# Side-chain swaps in a minibinder against a Lactobacillus iners DUF4258 protein

The target was a DUF4258 domain-containing protein from Lactobacillus iners, and the sequence used may represent one domain of it. The site spanned helices, strands and loops, and mixed many lysines and arginines with acidic and hydrophobic residues.

Target sequence: MFVKTAHAKIRQSQRNISNIDIEKALRNPIHKESIITDELGRKSQKIIGDFTTVVINPDTMEVITTYPTKKSKRQRYLKWR

Starting minibinder, 79 residues: MSESERIVRAAERKVRAAFAAAGLAPPRTSRELAEKLLRVYDAGATDAELERVVENFDDPDEYDAGRLILEVIREERAQ

The predicted pose of the binder on its target:
């Protein structure tokens, strides 16, 4: 299983997202956004799955947060393949 | 320090404080969001246009941060 921040665990619970949902998004993303580095040097990257988006630190694979993928975002990346 | 940097730092402080009060970490993009929203504001965007930019964020944590950032931008410009 992936290591998750306290924030990610809270959001996962609040948003009714399972560990399986997270694994599916990481294994089979429809899109990966550019890596972002914050002012403290911490990296993050949005990994967009069909129904679940997961934000990770790409250096450590720590899960920072997770949320449902918007329908418009899913349609954008799937319809125009 | 420039006026833009002062406003960005104030926005980051408000975001950080609000998320901490809920036991949560702010989005790691919070500075970039503040800079973006301030640039859009300084280019002459209306309040409705700014709200639409925030409404279009797909990350709900970035949406919440964006709402707080707009509050700070409006407050600083009202002074």
């Amino acid at each position: 299983m992936f290591v998750k921040t306290a924030h990610a665990k809270i959001r996962q619970s609040q948003r009714n997202i399972s560990n399986i949902d997270i694994e599916k998004a990481l294994r089979n993303p429809i899109h990966k956004e550019s890596i972002i580095t914050d002012e403290l040097g911490r990296k993050s990257q949005k990994i967009i799955g069909d129904f679940t988006t997961v934000v990770i630190n790409p250096d450590t694979m720590e899960v920072i947060t997770t949320y449902p993928t918007k329908k418009s975002k899913r349609q954008r990346y799937l319809k125009w393949r | 320090m420039s006026e833009s940097e002062r406003i960005v730092r104030a926005a980051e402080r408000k975001v950080r404080a609000a998320f901490a009060a809920a036991g949560l970490a702010p989005p790691r993009t919070s500075r970039e969001l503040a800079e973006k929203l301030l640039r859009v504001y300084d280019a002459g965007a209306t309040d409705a246009e700014l709200e639409r930019v925030v409404e279009n964020f797909d990350d709900p944590d970035e949406y919440d941060a964006g709402r707080l950032i707009l509050e700070v931008i409006r407050e600083e410009r009202a002074q």

In the starting complex, binder residues L24 and A25 lay against the target helix bearing H7, while binder R28 and T29 met the strands around I36, R42 and I64. Binder residues 57 to 62, a largely acidic stretch, faced target Y67 and the basic R11, R15, K46, K70 and K73.

All structures and effects on binding described here were computed predictions, not laboratory measurements. Each mutant was made from the running best, initially the starting design, and compared with it. All swaps were in the binder.

(1) N to S at position 56 replaced a helix 3 residue that only grazed target K70. The swap was predicted to be harmless, but brought no gain and was not kept. Serine also grazed K70, consistent with a peripheral position. Nearby, binder D58 exchanged its salt bridge to target K73 for packing and a hydrogen bond with target Y67.

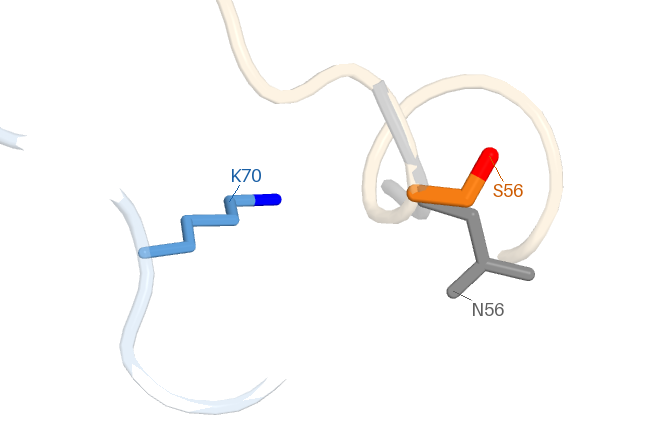
N to S at position 56 beside target K70, with the old side chain in gray, the new one in orange and the target residue in blue. Dashes in these pictures mark polar contacts in a single prediction; a bond that most other predictions lack is treated as absent in the text.

(2) D to E at position 58 lengthened a loop residue that rested on target K70 and K73, formed a salt bridge with K73 and lay near the like-charged E33. The modelled interaction got weaker. The mutant could not be placed reliably on the target, but because the charge was preserved, side-chain length probably mattered.

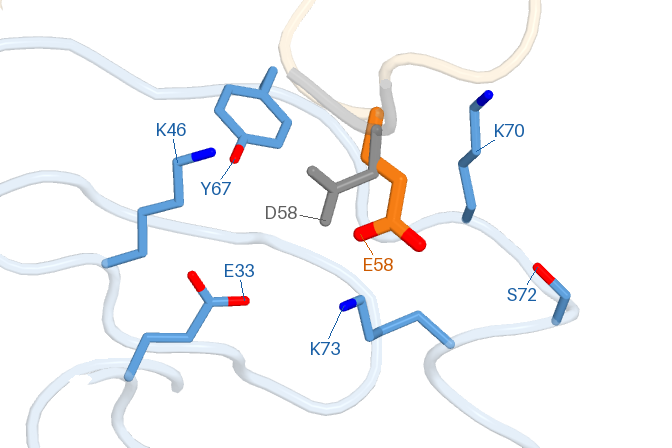
D to E at position 58, with target E33, K46, Y67, K70 and K73.

(3) D to V at position 58 put a branched hydrophobic group in place of the same aspartate beside target K70 and K73. This was predicted to weaken binding. No dependable binding mode emerged, although valine plausibly suited the surrounding lysines poorly because it cannot pair with their charges.

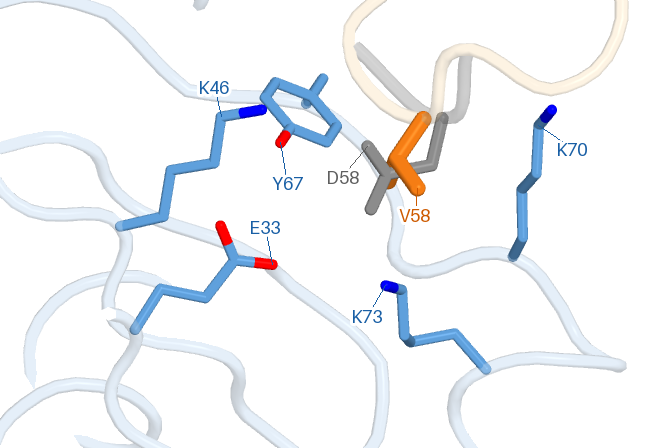
D to V at position 58, laid onto the earlier design's pose, with target E33, Y67, K70 and K73.

(4) D to T at position 59 altered the next loop residue, which lay against target Y67. The swap was expected to reduce affinity. Threonine's contacts were uncertain; losing a negative charge near a basic surface, or disturbing the loop's shape, may have been responsible.

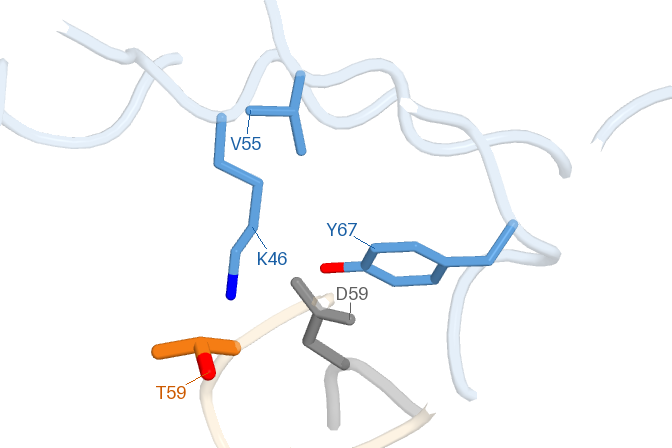
D to T at position 59, with target K46, V55 and Y67.

(5) R to E at position 28 reversed the charge of a loop residue that lay against target I64 and the like-charged R42, and hydrogen-bonded to the backbone of K43. The reversal was predicted to be harmful. It yielded no trustworthy arrangement of the complex. Arginine's reach and hydrogen bonding may have been worth more than relief from repulsion by R42.

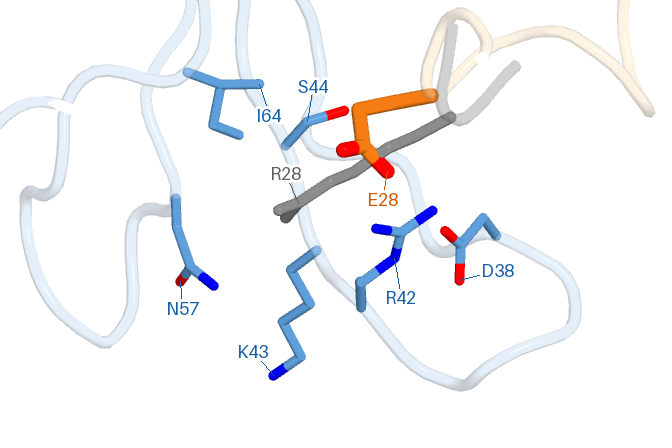
R to E at position 28, with target D38, R42, K43 and I64.

(6) R to N at position 28 was combined with D to M at position 58. The arginine had contacted target R42, K43 and I64, and the aspartate K70 and K73. Predicted binding weakened. The new side chains could not be located with confidence and their effects were not separated, though the result agreed with the earlier swaps at both positions.

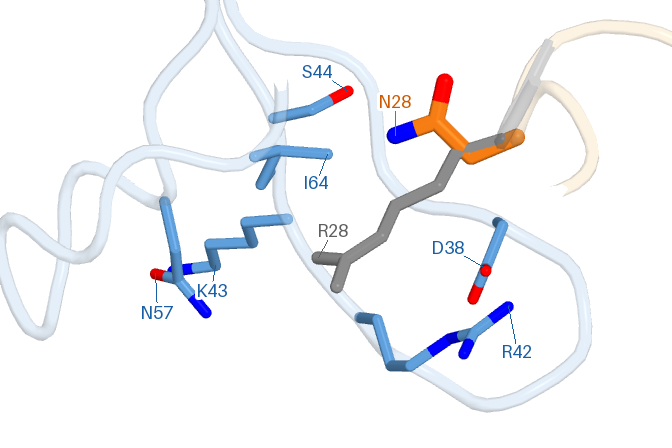
R to N at position 28, laid onto the earlier design's pose, with target D38, R42, K43 and I64.

(7) D to W at position 58 and D to Y at position 59 replaced the aspartates touching target K70 and K73, and target Y67, respectively. Together they were expected to reduce affinity. The binding geometry was unresolved, but the aromatic rings removed negative charge and may have crowded the loop.

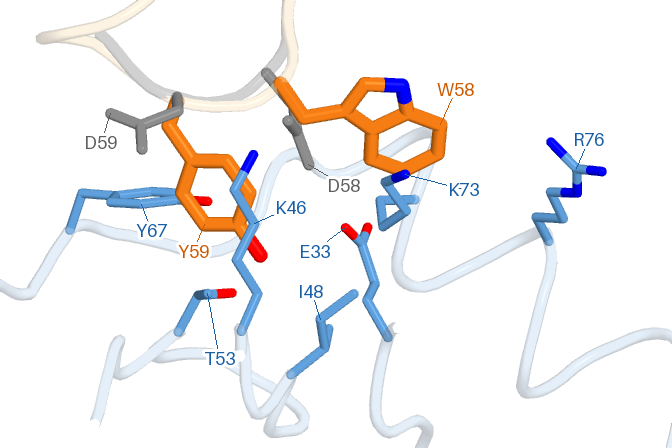
D to W at position 58 and D to Y at position 59, laid onto the earlier design's pose, with target K46, Y67 and K73.

(8) E to R at position 32 changed a helix 2 residue that only brushed target I36. The swap was predicted to strengthen binding, and this mutant became the running best. Arginine settled against I36 and hydrogen-bonded to the backbone of target T37. Its long aliphatic stem probably suited the isoleucine, while its tip supplied a hydrogen-bond donor that glutamate lacked.

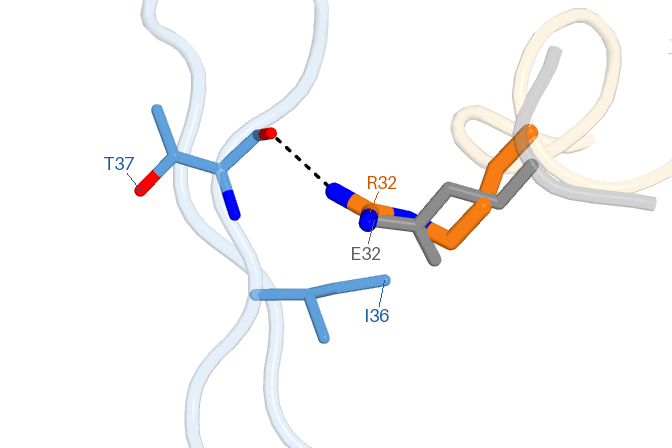
E to R at position 32, with target I36 and T37.

(9) R to H at position 31 replaced a helix 2 residue resting on target E39. The modelled interaction was essentially unchanged, and arginine was retained. Histidine also rested on E39, suggesting that this contact did not require arginine. As in mutant 1, binder D58 engaged target Y67 and gave up its salt bridge with K73.

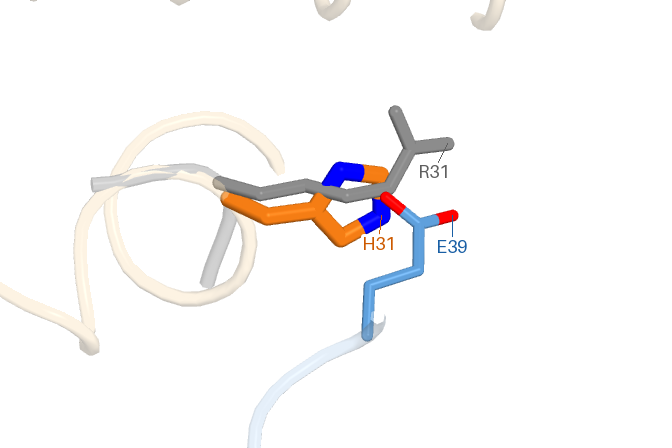
R to H at position 31, with target E39.

(10) E to V at position 12 removed a helix 1 carboxylate that lay near target E39. This was expected to enhance affinity, and it joined R32 in the running best. Valine made no persistent target contact, but binder R16 gained a salt bridge with E39. The likely benefit was that removing a repulsive charge let E39 pair with the arginine.

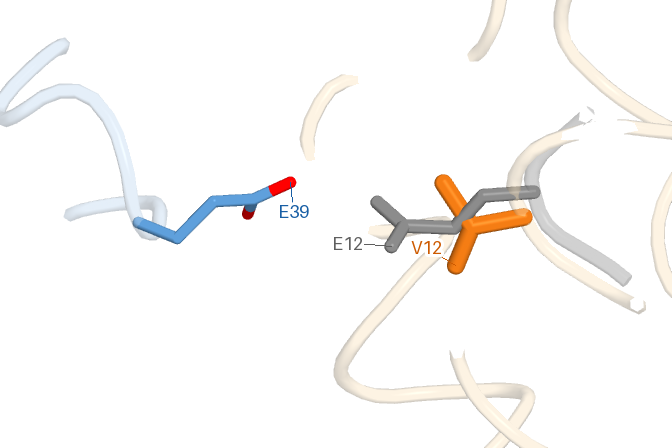
E to V at position 12, with target E39.

(11) E to Q at position 62 neutralized the helix 4 residue that formed a salt bridge with target K46. The modelled interaction got much weaker, and no reliable placement was found. Glutamine is nearly the same size as glutamate, which pointed to charge as the important property.

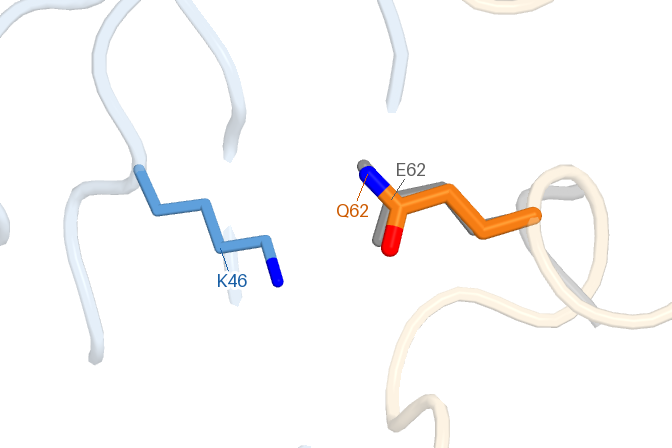
E to Q at position 62, with target K46.

(12) A to Q at position 25 accompanied R to N at position 28. The alanine had touched target H7 and hydrogen-bonded to it through the binder backbone; the arginine had contacted target D38, R42, K43 and I64. The pair was predicted to be very harmful. Q25 preserved the H7 contacts, whereas N28 lay against target D38 and S44 and no longer reached R42, K43 or I64. Shortening residue 28 was therefore the likelier cause, although neither swap was tested alone.

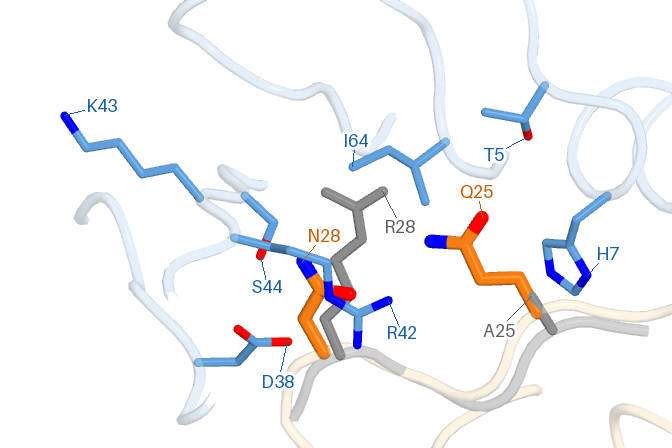
A to Q at position 25 and R to N at position 28, with target H7, D38, R42, S44 and I64.

(13) P to S at position 60 replaced a ring at the start of helix 4 that sat against target R15 and Y67. Affinity was expected to fall sharply. Serine's contacts could not be established, but it presumably offered less nonpolar surface and less backbone restraint than proline.

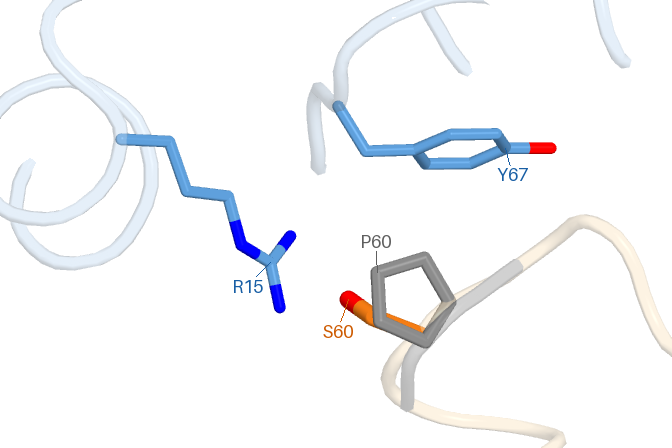
P to S at position 60, laid onto the earlier design's pose, with target R15 and Y67.

(14) R to P at position 28 was paired with E to Q at position 62. The arginine had met target D38, R42, K43 and I64, and the glutamate K46. These swaps were predicted to weaken binding greatly, and the binder's placement was uncertain. Since the swap at 62 had a large effect alone, proline's contribution could not be judged.

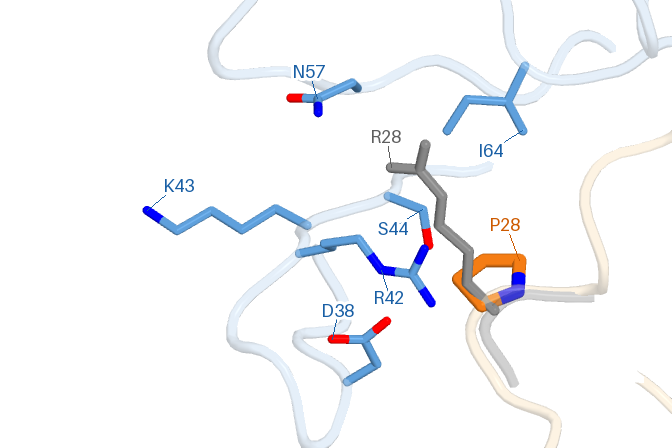
R to P at position 28, with target D38, R42, K43 and I64.

(15) E to Y at position 55 came with P to Q at position 60. The glutamate, in helix 3, had skimmed target K70, and the proline had rested on R15 and Y67. The modelled interaction became far weaker. The backbone of Y55 hydrogen-bonded to K70, but Q60 left Y67 and scarcely reached R15. Farther away, binder L24 lost its packing against target H7 and I10, and binder A25 its hydrogen bond to H7. Given mutant 13, loss of the proline was the more plausible cause, though a role for the tyrosine was not excluded.

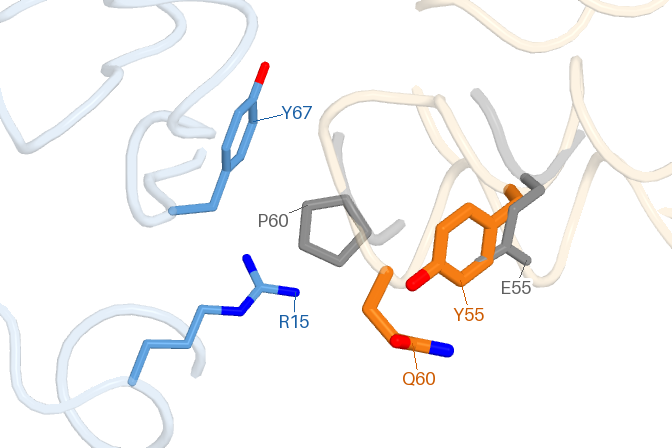
E to Y at position 55 and P to Q at position 60, with target R15 and Y67.

(16) D to F at position 59 introduced an aromatic ring where aspartate had touched target Y67. A large reduction in affinity was predicted, with no credible binding mode. Together with the threonine and tyrosine mutants, this suggested that a small acidic residue suited the loop better than neutral ones, even beside an aromatic target residue.

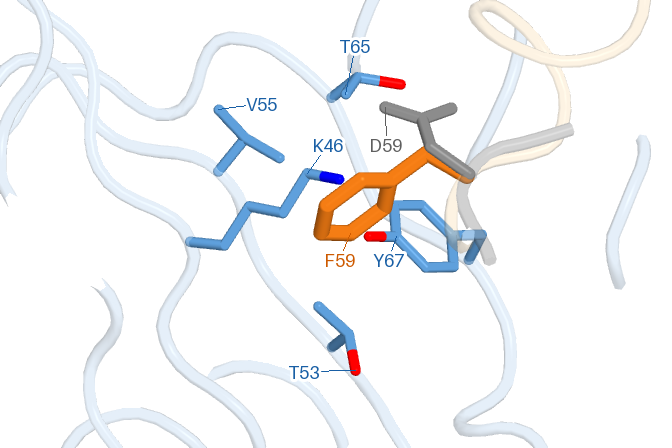
D to F at position 59, laid onto the earlier design's pose, with target K46, V55, T65 and Y67.

(17) Y to Q at position 63 and D to E at position 64 changed neighbours in helix 4. The tyrosine had no lasting target contact, and the aspartate only brushed target R11. The pair was predicted to be helpful and was carried into the running best. Q63 lightly touched target K70, while E64 made no consistent contact. These contacts did not explain the gain, and neither swap could be credited alone.

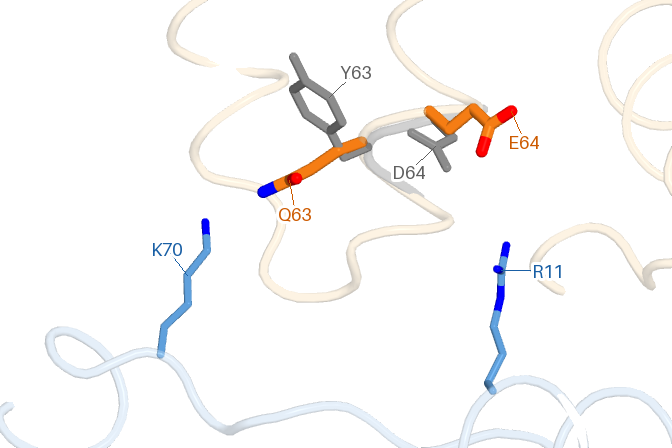
Y to Q at position 63 and D to E at position 64, with target R11 and K70.

(18) L to F at position 24 was made with F to S at position 57, both in loops. The leucine had nestled against target H7, I10 and R11, and the backbone of F57 had hydrogen-bonded to target K70. The combination was predicted to weaken binding severely. The new residues kept those contacts, while binder E55 lost a backbone hydrogen bond to K70 and binder D58 gained packing against target K73. Such modest changes did not readily account for so large an effect, and the responsible swap remained unknown.

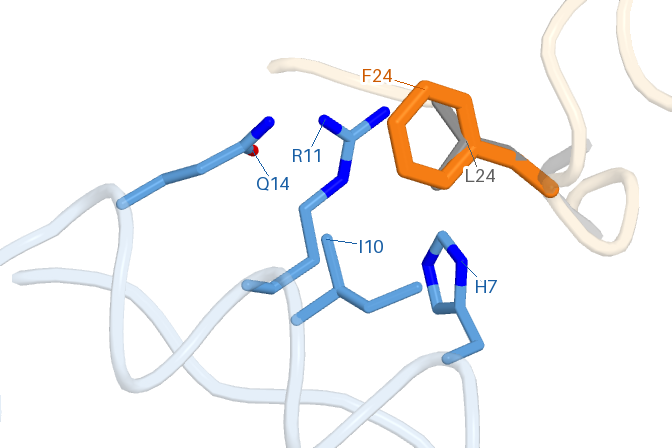
L to F at position 24, with target H7, I10, R11 and Q14.

The best design overall was mutant 17, which was predicted to bind far more strongly than the start. It carried E to V at position 12, E to R at position 32, Y to Q at position 63 and D to E at position 64.

Final sequence: MSESERIVRAAVRKVRAAFAAAGLAPPRTSRRLAEKLLRVYDAGATDAELERVVENFDDPDEQEAGRLILEVIREERAQ

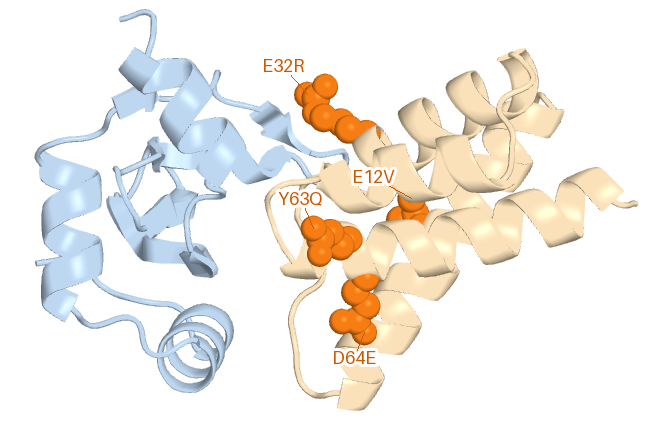
The whole final complex, with the target in pale blue, the binder in pale orange and side chains that differ from the start as orange spheres.

Taken together, the predictions favored a binder that presented a compact acidic segment to the target's basic residues. In the final model, binder D58 formed salt bridges with target K46 and K73 and hydrogen-bonded to Y67, binder D59 lay against Y67, and binder E62 paired with K46. Within this segment, proline was favored at 60, against target R15 and Y67. Binder D61 engaged target H7, R11 and R15, but was never varied.

Along the target's strands, the predictions favored arginines at binder positions 28 and 32, each long enough to lie on an isoleucine and hydrogen-bond to the target backbone. Near target E39, they preferred an uncharged residue at 12, with binder R16 supplying a salt bridge. Binder L24 and A25 covered the target's H7 helix, and Q63 with E64 was favored for unclear reasons. Positions 31 and 56 each tolerated the one alternative tried.

The predictions argued against neutralizing binder positions 58, 59 or 62, enlarging the aspartates at 58 or 59, replacing R28 or P60, combining F24 with S57, and placing an acidic side chain next to target E39.